# Side-chain changes in an antibody Fv modelled against ferrous iron transport protein A

The starting design is an antibody Fv set against ferrous iron transport protein A from Neobittarella massiliensis. All structures and binding effects described here are computed, and only experiments could confirm them.

Target sequence: MRAKELPARTLRDLRPGQSGRVGEVGGSGPLRTRLLELGLTPGVRVLVKKVAPFGDPIEISLRGYVLSLRKSQAQEITLAGR

Starting design: VH: QVQLQESGPGLVKPSETLSLTCTVSGGSISSIGVYWGWIRQPPGKGLEWIGSIDYDGTAYYNPSLKSRVTISVDTSKNQFSLKMNSMTAADTAVYYCARQEVVPVPGGRGPRTSGFDYWGQGTLVTVSS VL: QSALTQPPSVSGAPGQRVAISCTGSSAFAGEPFYVHWYQQLPRTAPKLLIYGNSNRASGVPDRFSGSQSGTSASLVITGLQPEDEADYFCQSADSSQGVLVFGTGTKVTVL

Predicted structure:
């Protein structure tokens, strides 16, 4: 019997093919600054394209381009409620 | 229901190249979040991951084999293939193709790759003069 | 480098409990350890039993269960039956080296 899935709370929780909007960007100053520089800003829509067969990294699409995140980076980015 | 079937020669001479094809039926090779893998098993021994590929051609290889392995995908034929150069007797094994997908992990820790949930029946490849 | 070690064999009488360990080398320390388990009946392909440490694959009986602690995982078979006689493999990923790793394998014998 499969355990009940919890709602996605951060970018890390999205599955391949799912999208969400960025809510808050957390993390330390340098990490937060780097994530914002990559275009992960409040309100942007992000699509998770794929996850490597090892479970990390996560390839995402946003703003017309593609980038890869580690799960440790993705967990710092909350999803907006809509 | 997804089914996988290996095809190719059962006998390869030393130093030659192995070429195998896996045909996927009952489902599309172009499934999002899915990897198509090759795994081998020498007779009476354990399993070794060779490599995996997704439908857009992104491939990953076991570092121990990477220099002589190429995996490719042909979405129009619903197939993926293995090419392994410079075969030796140590490469004699049953070769399996298999499917792996990203699945939710209970407890809300985000998606992880699953194990290999569908396997072909396997094909024995013998390397002999 | 990355290795998953299992006992070569375990045995039990029908109805009994057997456990199979899967111990990761130090290469698995420092990251979450997720293990999948496969059953391989004689002359057949492996079949997925347990994924993500403790989740049974579709159609797998409740007598099969999995658990994990640290860099070790365990497959437990309760109510052992003759058809459980098979080889069992664990499998995990080393994402830092980019490799999927299978365990050394355990033969379960039903006495």
């Amino acid at each position: 019997m499969r355990a009940k899935e919890l709602p996605a709370r951060t970018l890390r929780d999205l599955r391949p093919g799912q999208s969400g909007r960025v809510g808050e960007v957390g993390g330390s100053g340098p990490l937060r600054t780097r994530l914002l520089e990559l275009g992960l800003t409040p309100g942007v829509r992000v699509l998770v394209k794929k996850v490597a067969p090892f479970g990390d990294p996560i390839e995402i699409s946003l703003r017309g381009y593609v980038l890869s995140l580690r799960k440790s980076q993705a967990q710092e980015i909350t999803l907006a409620g809509r | 229901q997804v089914q996988l079937q290996e095809s190719g020669p059962g006998l390869v001479k030393p130093s030659e190249t192995l070429s195998l094809t896996c045909t996927v039926s009952g489902g599309s090779i172009s499934s999002i979040g899915v990897y198509w893998g090759w795994i081998r098993q020498p007779p009476g021994k354990g399993l070794e991951w060779i490599g995996s590929i997704d439908y857009d051609g992104t491939a990953y290889y076991n570092p121990s084999l990477k220099s002589r392995v190429t995996i490719s995908v042909d979405t129009s034929k619903n197939q993926f293939s293995l090419k392994m150069n410079s075969m030796t007797a140590a490469d004699t094994a049953v070769y399996y193709c298999a499917r792996q997908e990203v699945v939710p992990v209970p407890g809300g820790r985000g998606p992880r790759t699953s194990g290999f949930d569908y396997w072909g029946q396997g094909t024995l490849v013998t390397v002999s003069s | 480098q990355s290795a998953l070690t299992q006992p070569p064999s375990v045995s039990g009488a029908p109805g009994q409990r057997v456990a199979i360990s899967c111990t990761g080398s130090s290469a698995f320390a420092g990251e979450p350890f997720y293990v999948h388990w496969y059953q391989q009946l004689p002359r057949t392909a492996p079949k997925l039993l347990i994924y993500g440490n403790s989740n049974r694959a579709s159609g797998v009986p409740d007598r099969f269960s999995g658990s994990q602690s640290g860099t070790s995982a365990s497959l437990v078979i309760t109510g052992l039956q003759p058809e459980d006689e098979a080889d069992y493999f664990c499998q995990s990923a080393d994402s830092s080296q980019g490799v999927l790793v299978f365990g050394t394998g355990t033969k379960v014998t039903v006495l």

Binder residues carry H: for the heavy chain or L: for the light chain, and target residues have no prefix. Numbering runs sequentially along each chain and follows no antibody convention.

The Fv sits over the target's Lys50–Val51 strand and the Ala52–Pro53–Phe54 loop that follows it. H:Tyr35 and H:Tyr60 cover this segment, while H:Trp49, L:Ala93 and L:Leu100 surround Phe54. Lys50 forms salt bridges with H:Asp54 and H:Asp56 and a hydrogen bond with H:Thr58. The long CDR-H3 reaches Ala3, Glu5 and the stretch from Arg12 to Pro16. Each mutant is made from, and compared with, the best design so far, called the incumbent.

## 1. H:G33L and H:G110L

With H:G33L and H:G110L, predicted binding is sharply reduced. In the incumbent, H:Gly33 of CDR-H1 grazes Pro16, and the backbone of H:Gly110 in CDR-H3 hydrogen-bonds to Asp13. The mutant cannot be placed reliably on the target. Glycine permits tight approaches and unusual backbone angles, which leucine may prevent at either site.

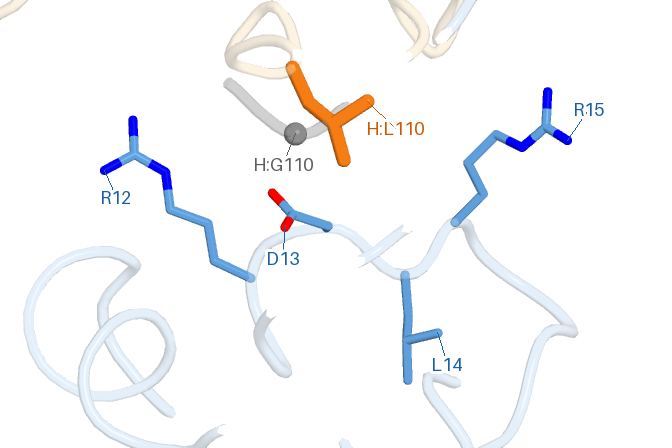
H:G110L is overlaid on the earlier pose near target Arg12 to Arg15, with the old side chain gray, the new one orange and target residues blue. The close-ups each come from a single predicted structure, whose polar contacts are dashed; the text follows the consensus of the predictions, so the two can differ.

## 2. H:Y60T and H:G107S

The calculation strongly disfavors H:Y60T with H:G107S. H:Tyr60 in CDR-H2 lies across Ala52, Pro53 and Phe54, whereas H:Gly107 in CDR-H3 only brushes Leu6. No dependable pose emerges. Threonine is probably too small to replace the ring, though the serine may also contribute.

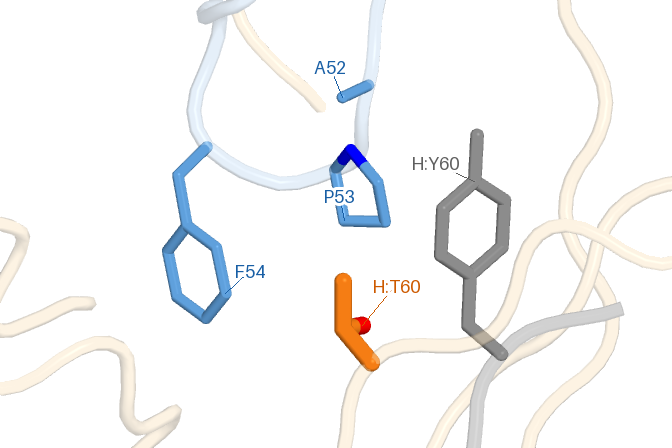
H:Y60T is shown with target Ala52, Pro53 and Phe54.

## 3. H:Q100N

Predicted affinity is lower for H:Q100N. H:Gln100, near the start of CDR-H3, has only a marginal contact with Pro53, yet shortening it by one methylene leaves the pose uncertain. That contact hardly explains the loss, so the glutamine may help support the loop.

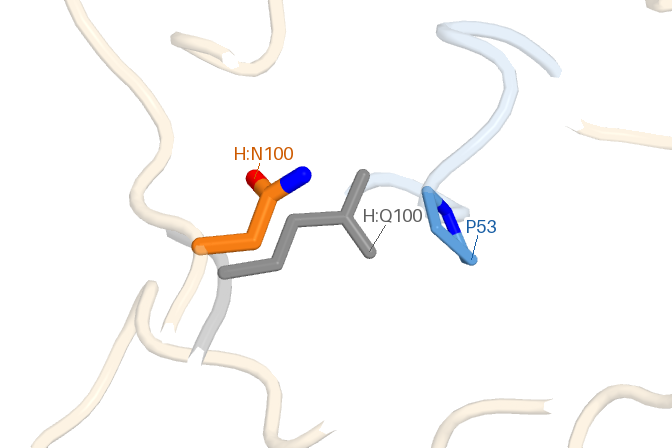
H:Q100N is shown beside target Pro53.

## 4. H:Y35L and L:G98F

Combining H:Y35L with L:G98F gives a mutant far inferior by the score. H:Tyr35 in CDR-H1 hydrogen-bonds to the Val51 backbone and rests against Val51, Ala52 and Pro53. L:Gly98 in CDR-L3 skims Phe54. The mutant has no trustworthy pose. Leucine lacks both the ring and the hydrogen-bonding group, and phenylalanine may add unwanted bulk.

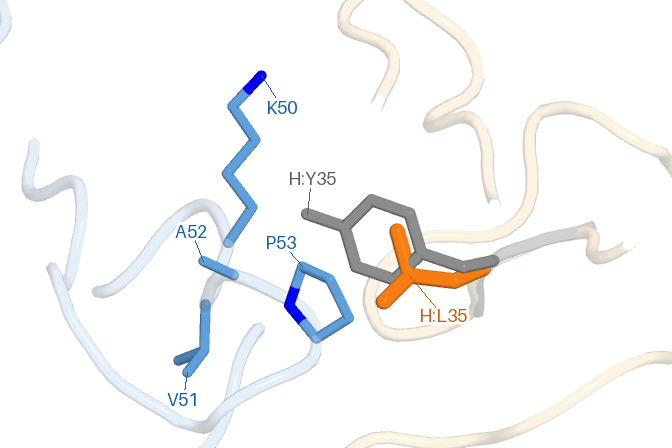
H:Y35L is shown with target Lys50 to Pro53.

## 5. L:G98Q

L:G98Q improves predicted binding. Where glycine scarcely reaches Phe54, glutamine lies against it, probably covering more of the aromatic ring with its flexible side chain. The benefit comes despite the loss of a hydrogen bond from H:Thr113 to the Pro53 backbone. This mutant becomes the incumbent.

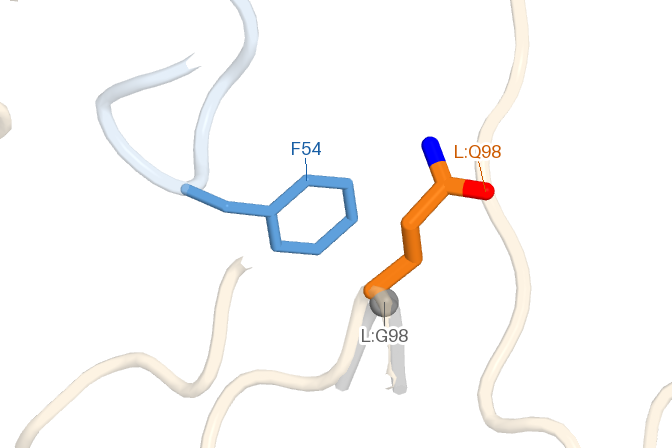
L:G98Q is shown beside target Phe54.

## 6. H:P111W and L:V99W

For H:P111W with L:V99W, predicted affinity is much lower. H:Pro111 in CDR-H3 sits against Leu14, Arg15 and Pro16, but tryptophan meets Val51 instead. The pose shifts, and H:Val102 loses Val51. L:Trp99 in CDR-L3 is as peripheral to Phe54 as the valine it replaces. The added bulk appears to displace existing contacts.

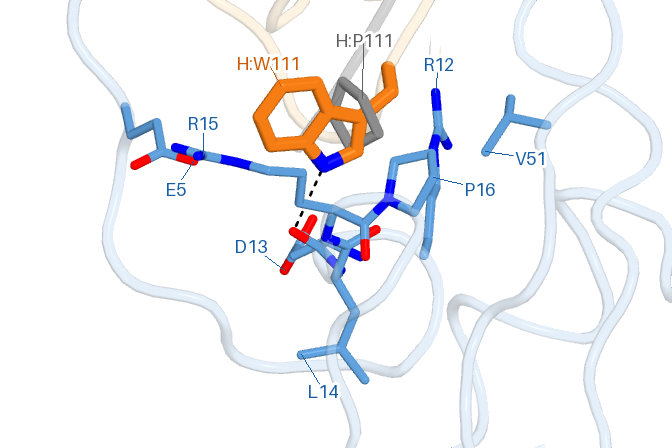
H:P111W is shown with target Glu5, Arg12 to Pro16, and Val51.

## 7. H:Y35L and H:G107A

H:Y35L paired with H:G107A is heavily disfavored by the calculation. Leucine keeps Pro53 but gives up the tyrosine's contact with Ala52 and hydrogen bond to the Val51 backbone. H:Ala107 loses the glycine's faint contacts with Lys4 and Leu6. In the shifted pose, H:Tyr55 bonds to the Lys49 backbone, but acidic H:Asp56 approaches acidic Glu59. Both mutants containing H:Leu35 fare poorly, suggesting that leucine is inadequate there, although neither isolates it.

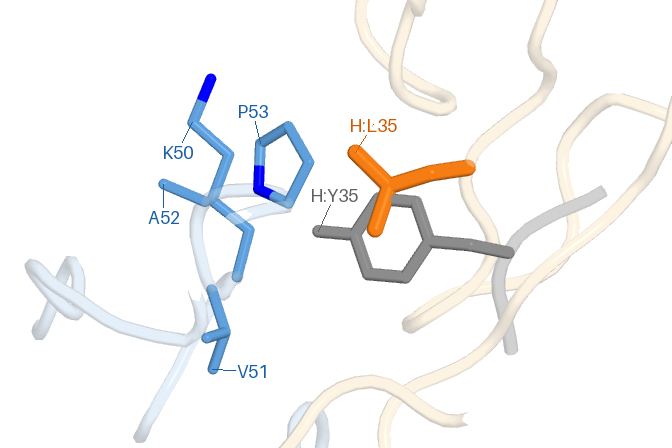
H:Y35L is shown against target Lys50, Val51, Ala52 and Pro53.

## 8. H:Y60R and H:G107F

Predicted binding is greatly reduced by H:Y60R and H:G107F, and the pose is unresolved. Arginine puts a flexible, charged group where tyrosine covers the nonpolar Ala52–Phe54 loop. Phenylalanine adds a ring where glycine passes Lys4 and Leu6. Either mismatch could be responsible.

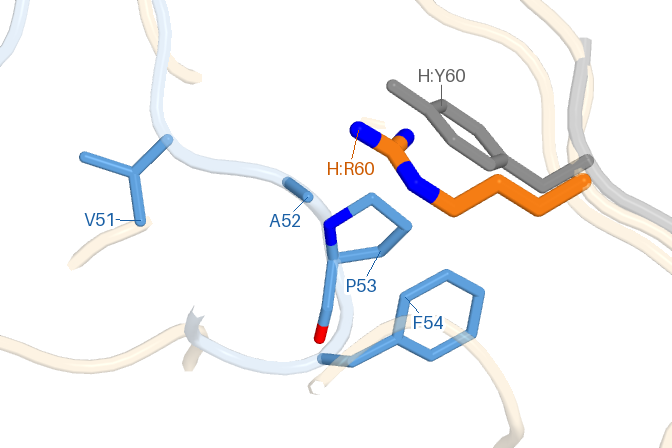
H:Y60R is overlaid on the earlier pose beside target Val51 to Phe54.

## 9. H:V102N and H:P104T

With H:V102N and H:P104T, both in CDR-H3, predicted affinity is much higher. H:Val102 contacts Pro16 and Val51, while asparagine keeps Val51 and adds a hydrogen bond to the Ala52 backbone. H:Pro104 contacts Glu5 and Arg15, while threonine keeps Glu5, bonds to the Ala3 backbone and forms a backbone-to-backbone hydrogen bond with Met1.

Nearby, H:Val103 gains Met1, the H:Gly110 backbone bonds to Glu5, and H:Pro111 gains Val51 but loses Leu14. H:Thr113 loses Pro53. Replacing proline frees a backbone NH, which may help the loop pair with the target's N-terminus. The two changes are not tested separately, and both enter the incumbent.

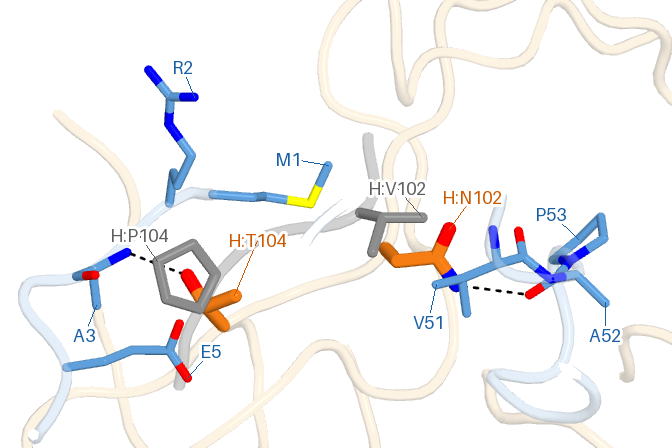
H:P104T and H:V102N are shown with target Met1 to Ala3, Glu5, and Val51 to Pro53.

## 10. L:L100Y

L:L100Y is markedly inferior by the score. Tyrosine retains this CDR-L3 leucine's contacts with Pro53 and Phe54 and even adds a hydrogen bond to the Pro53 backbone. However, H:Asn102 loses Val51 and its bond to Ala52, H:Val103 loses Met1, and H:Asp56 nears Glu59. A poorer fit here seems to unsettle distant contacts, outweighing the local gain.

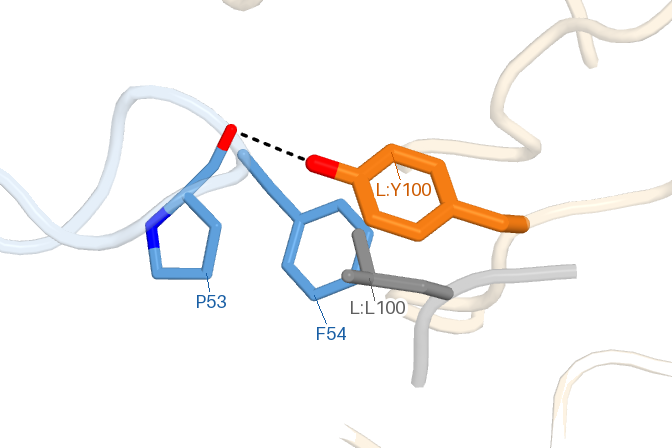
L:L100Y is shown with target Pro53 and Phe54.

## 11. H:T104Y and L:A93F

Together, H:T104Y and L:A93F reduce predicted binding severely. H:Thr104 engages Met1, Ala3 and Glu5, and L:Ala93 in CDR-L3 sits against Phe54. With rings at both positions, no reliable pose is found. One or both sites may lack room for a large side chain.

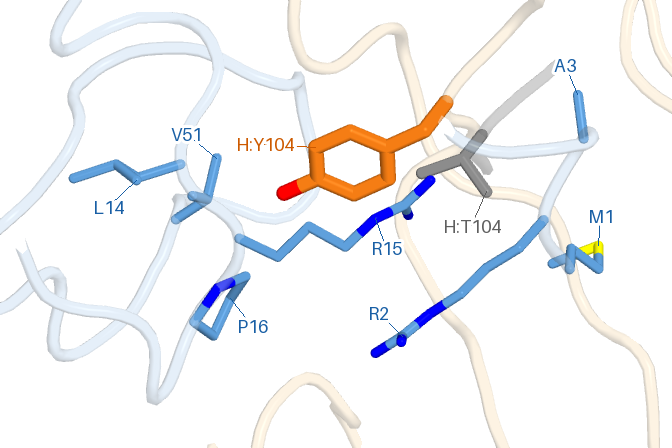
H:T104Y is shown with target Met1 to Ala3, Leu14 to Pro16, and Val51.

## 12. H:D56N

Predicted binding is essentially unchanged by H:D56N. The CDR-H2 aspartate forms a salt bridge with Lys50, whereas neutral asparagine makes only slight contact. The bridge thus appears dispensable, perhaps because H:Asp54 also pairs with that lysine. The incumbent keeps H:Asp56.

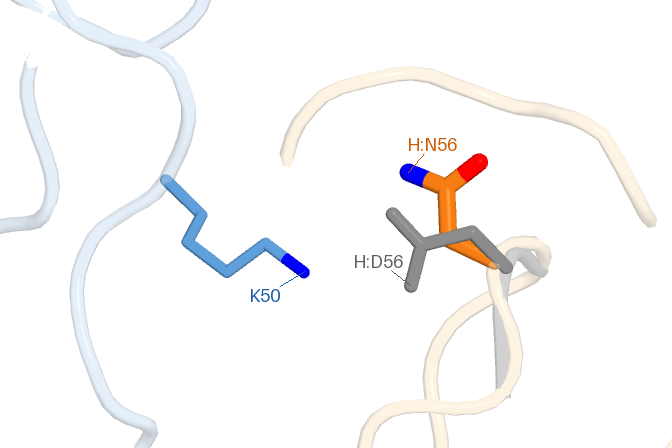
H:D56N is shown beside target Lys50.

## 13. H:V105I and H:G110Y

The calculation disfavors H:V105I with H:G110Y by a wide margin. In CDR-H3, isoleucine loses the valine's light contacts with Ala3, Lys4 and Glu5. H:Tyr110 rests against and hydrogen-bonds to Arg12, in place of the glycine's backbone bond to Glu5. H:Tyr35 and H:Asn102 lose their bonds to the target backbone, and H:Arg112 approaches the like-charged Lys71. The new Arg12 contact appears to be a poor exchange.

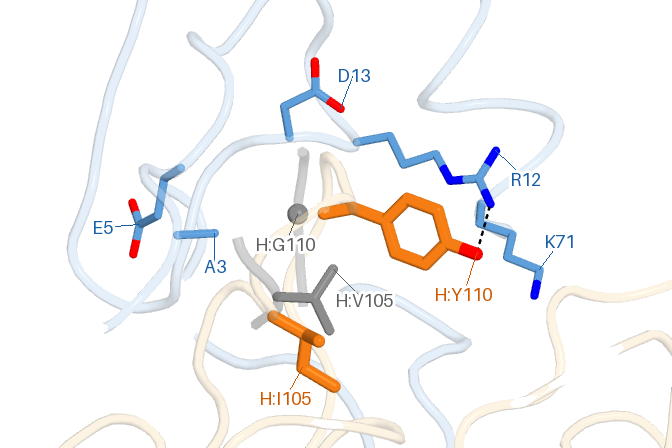
H:G110Y and H:V105I are shown with target Ala3, Glu5, Arg12, Asp13 and Lys71.

## 14. L:L100H

L:L100H gives much lower predicted affinity. Histidine keeps Phe54 but loses Pro53. Elsewhere, H:Tyr60 loses Ala52, and H:Thr104 its backbone bond with Met1. Taken with the tyrosine mutant, this suggests that aliphatic leucine suits the site better than a flat ring bearing polar atoms.

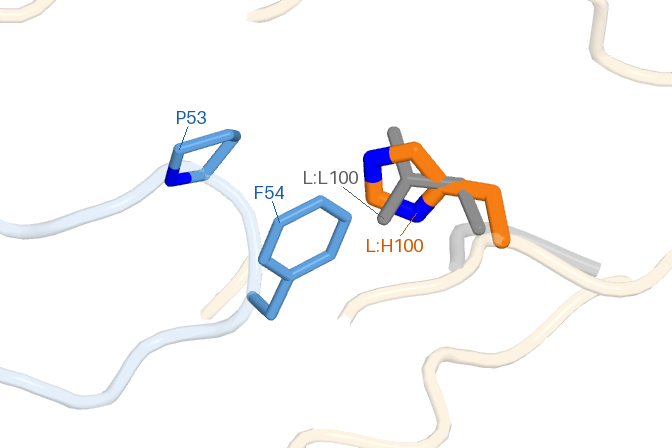
L:L100H is shown with target Pro53 and Phe54.

## 15. H:Y35W and L:Y34E

The mutant carrying H:Y35W and L:Y34E is superior by the score. In the incumbent, H:Tyr35 bonds to the Val51 backbone and lies against Pro53. Tryptophan preserves that bond while spanning Lys50, Val51, Ala52 and Pro53. H:Thr113 gains Phe54, although H:Asp56 comes near Glu59. Position L:34 in CDR-L1 has no persistent target contact before or after. The broader ring is a plausible source of the gain, but an indirect effect of the glutamate cannot be excluded. Both changes are carried forward.

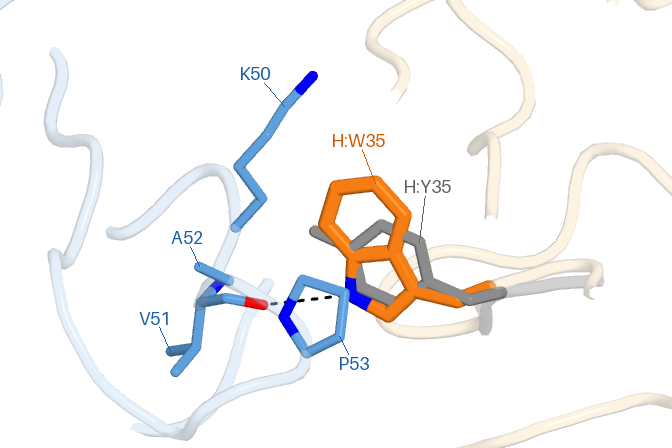
H:Y35W is shown with target Lys50 to Pro53.

## 16. H:W35I and L:Q98F

Predicted binding falls steeply with H:W35I and L:Q98F. Isoleucine retains only Pro53 from the tryptophan's contacts and cannot replace its hydrogen bond. L:Phe98 meets Phe54, as glutamine already does. CDR-H3 loses hydrogen bonds to Ala52, Met1 and Lys4, while H:Tyr55 and H:Asp56 gain contacts around Lys50. The pattern again suggests that position H:35 needs a hydrogen-bonding ring, though the phenylalanine may share responsibility.

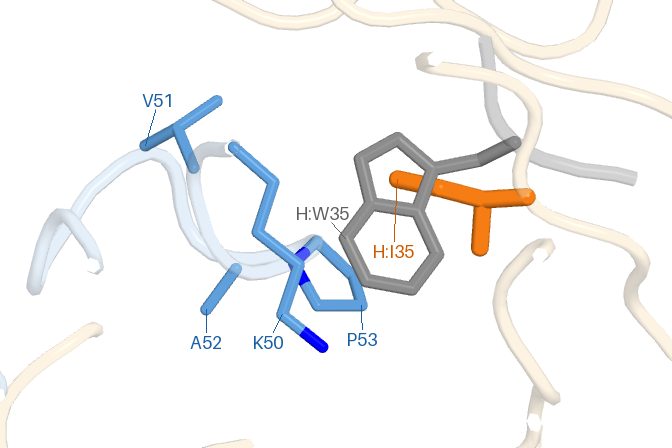
H:W35I is shown with target Lys50 to Pro53.

## 17. H:Y60G and H:R112K

H:Y60G with H:R112K ranks far below the incumbent in the calculation. Glycine gives up all of the tyrosine's contacts with Ala52, Pro53 and Phe54, and H:Trp35 loses Val51. In CDR-H3, H:Arg112 grazes Gly55 and Lys71, whereas lysine lies near the like-charged Arg12. H:Arg109 and H:Pro111 lose backbone bonds to Glu5 and Lys71, respectively. Lost packing and charge repulsion may both contribute.

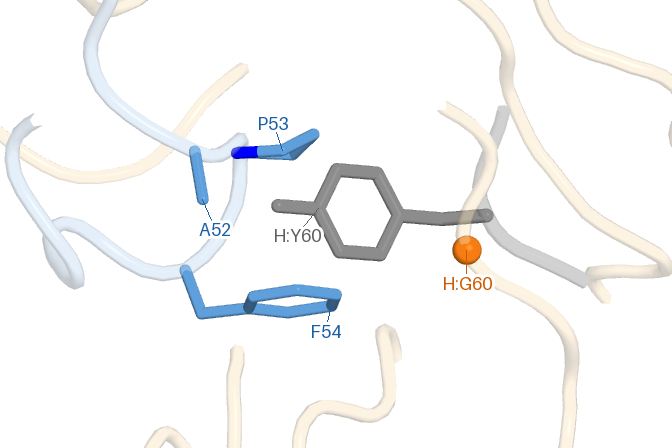
H:Y60G is shown with target Ala52, Pro53 and Phe54.

## 18. H:D54G and H:G110D

Predicted affinity is far lower for H:D54G with H:G110D. Removing the CDR-H2 aspartate eliminates its salt bridge with Lys50. H:Asp110 forms new bridges with the helical residues Arg12 and Lys71, replacing the glycine's backbone bond to Glu5. Meanwhile, H:Asn102 loses Val51 and Ala52, and H:Val103 loses Met1. Complementary charge seems insufficient to offset the missing Lys50 bridge and the disturbed CDR-H3.

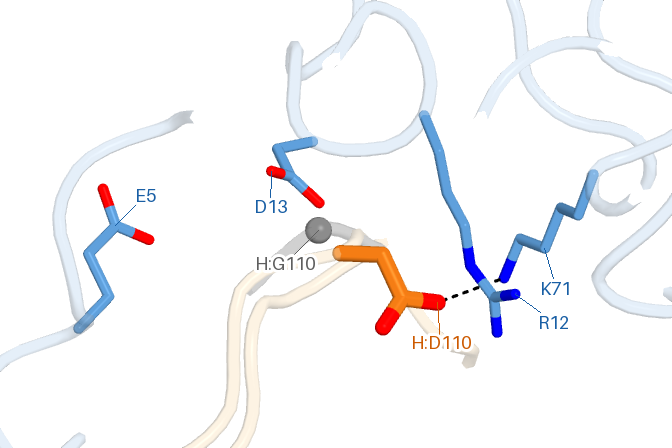
H:G110D is shown with target Glu5, Arg12, Asp13 and Lys71.

## The best design and what the target favors

The best design is mutant 15, which carries H:Y35W, H:V102N, H:P104T, L:Y34E and L:G98Q. Its predicted binding is greatly improved over the start, and its interface is modelled with confidence.

Best design: VH: QVQLQESGPGLVKPSETLSLTCTVSGGSISSIGVWWGWIRQPPGKGLEWIGSIDYDGTAYYNPSLKSRVTISVDTSKNQFSLKMNSMTAADTAVYYCARQENVTVPGGRGPRTSGFDYWGQGTLVTVSS VL: QSALTQPPSVSGAPGQRVAISCTGSSAFAGEPFEVHWYQQLPRTAPKLLIYGNSNRASGVPDRFSGSQSGTSASLVITGLQPEDEADYFCQSADSSQQVLVFGTGTKVTVL

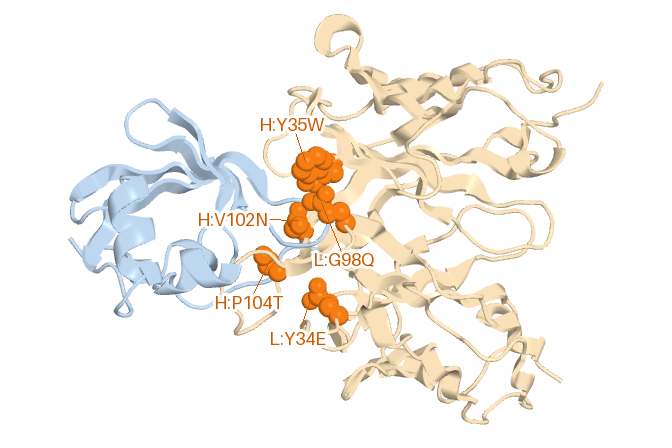
The whole complex is shown with the target pale blue, the binder pale orange and the side chains that differ from the start as orange spheres.

The predictions favor close coverage of the target from Lys50 to Phe54. This calls for a broad ring with a hydrogen-bond donor at H:35, where the best design has tryptophan, and for tyrosine at H:60. Around Phe54, they favor glutamine over glycine at L:98 and leucine at L:100, alongside H:Trp49 and the small L:Ala93. Lys50 is met by H:Asp54 and H:Thr58, while H:56 can be aspartate or asparagine.

In CDR-H3, the calculation favors keeping H:Gln100 and pairing the small polar residues H:Asn102 and H:Thr104, which bond to the target backbone. In the best design this loop follows the target's N-terminus, with H:Glu101 bridging to Arg2 and the backbones of H:Gly107 and H:Gly108 bonding to Lys4 and Leu6.

The predictions argue against aliphatic residues at H:35, loss of the H:60 ring, tyrosine or histidine at L:100, and added bulk at H:104, H:107, H:110 or H:111. Apart from L:100, these cautions rest on paired changes and are less certain. A new hydrogen bond or salt bridge is not favored when it comes at the expense of the established contacts with Val51, Ala52 and the N-terminus.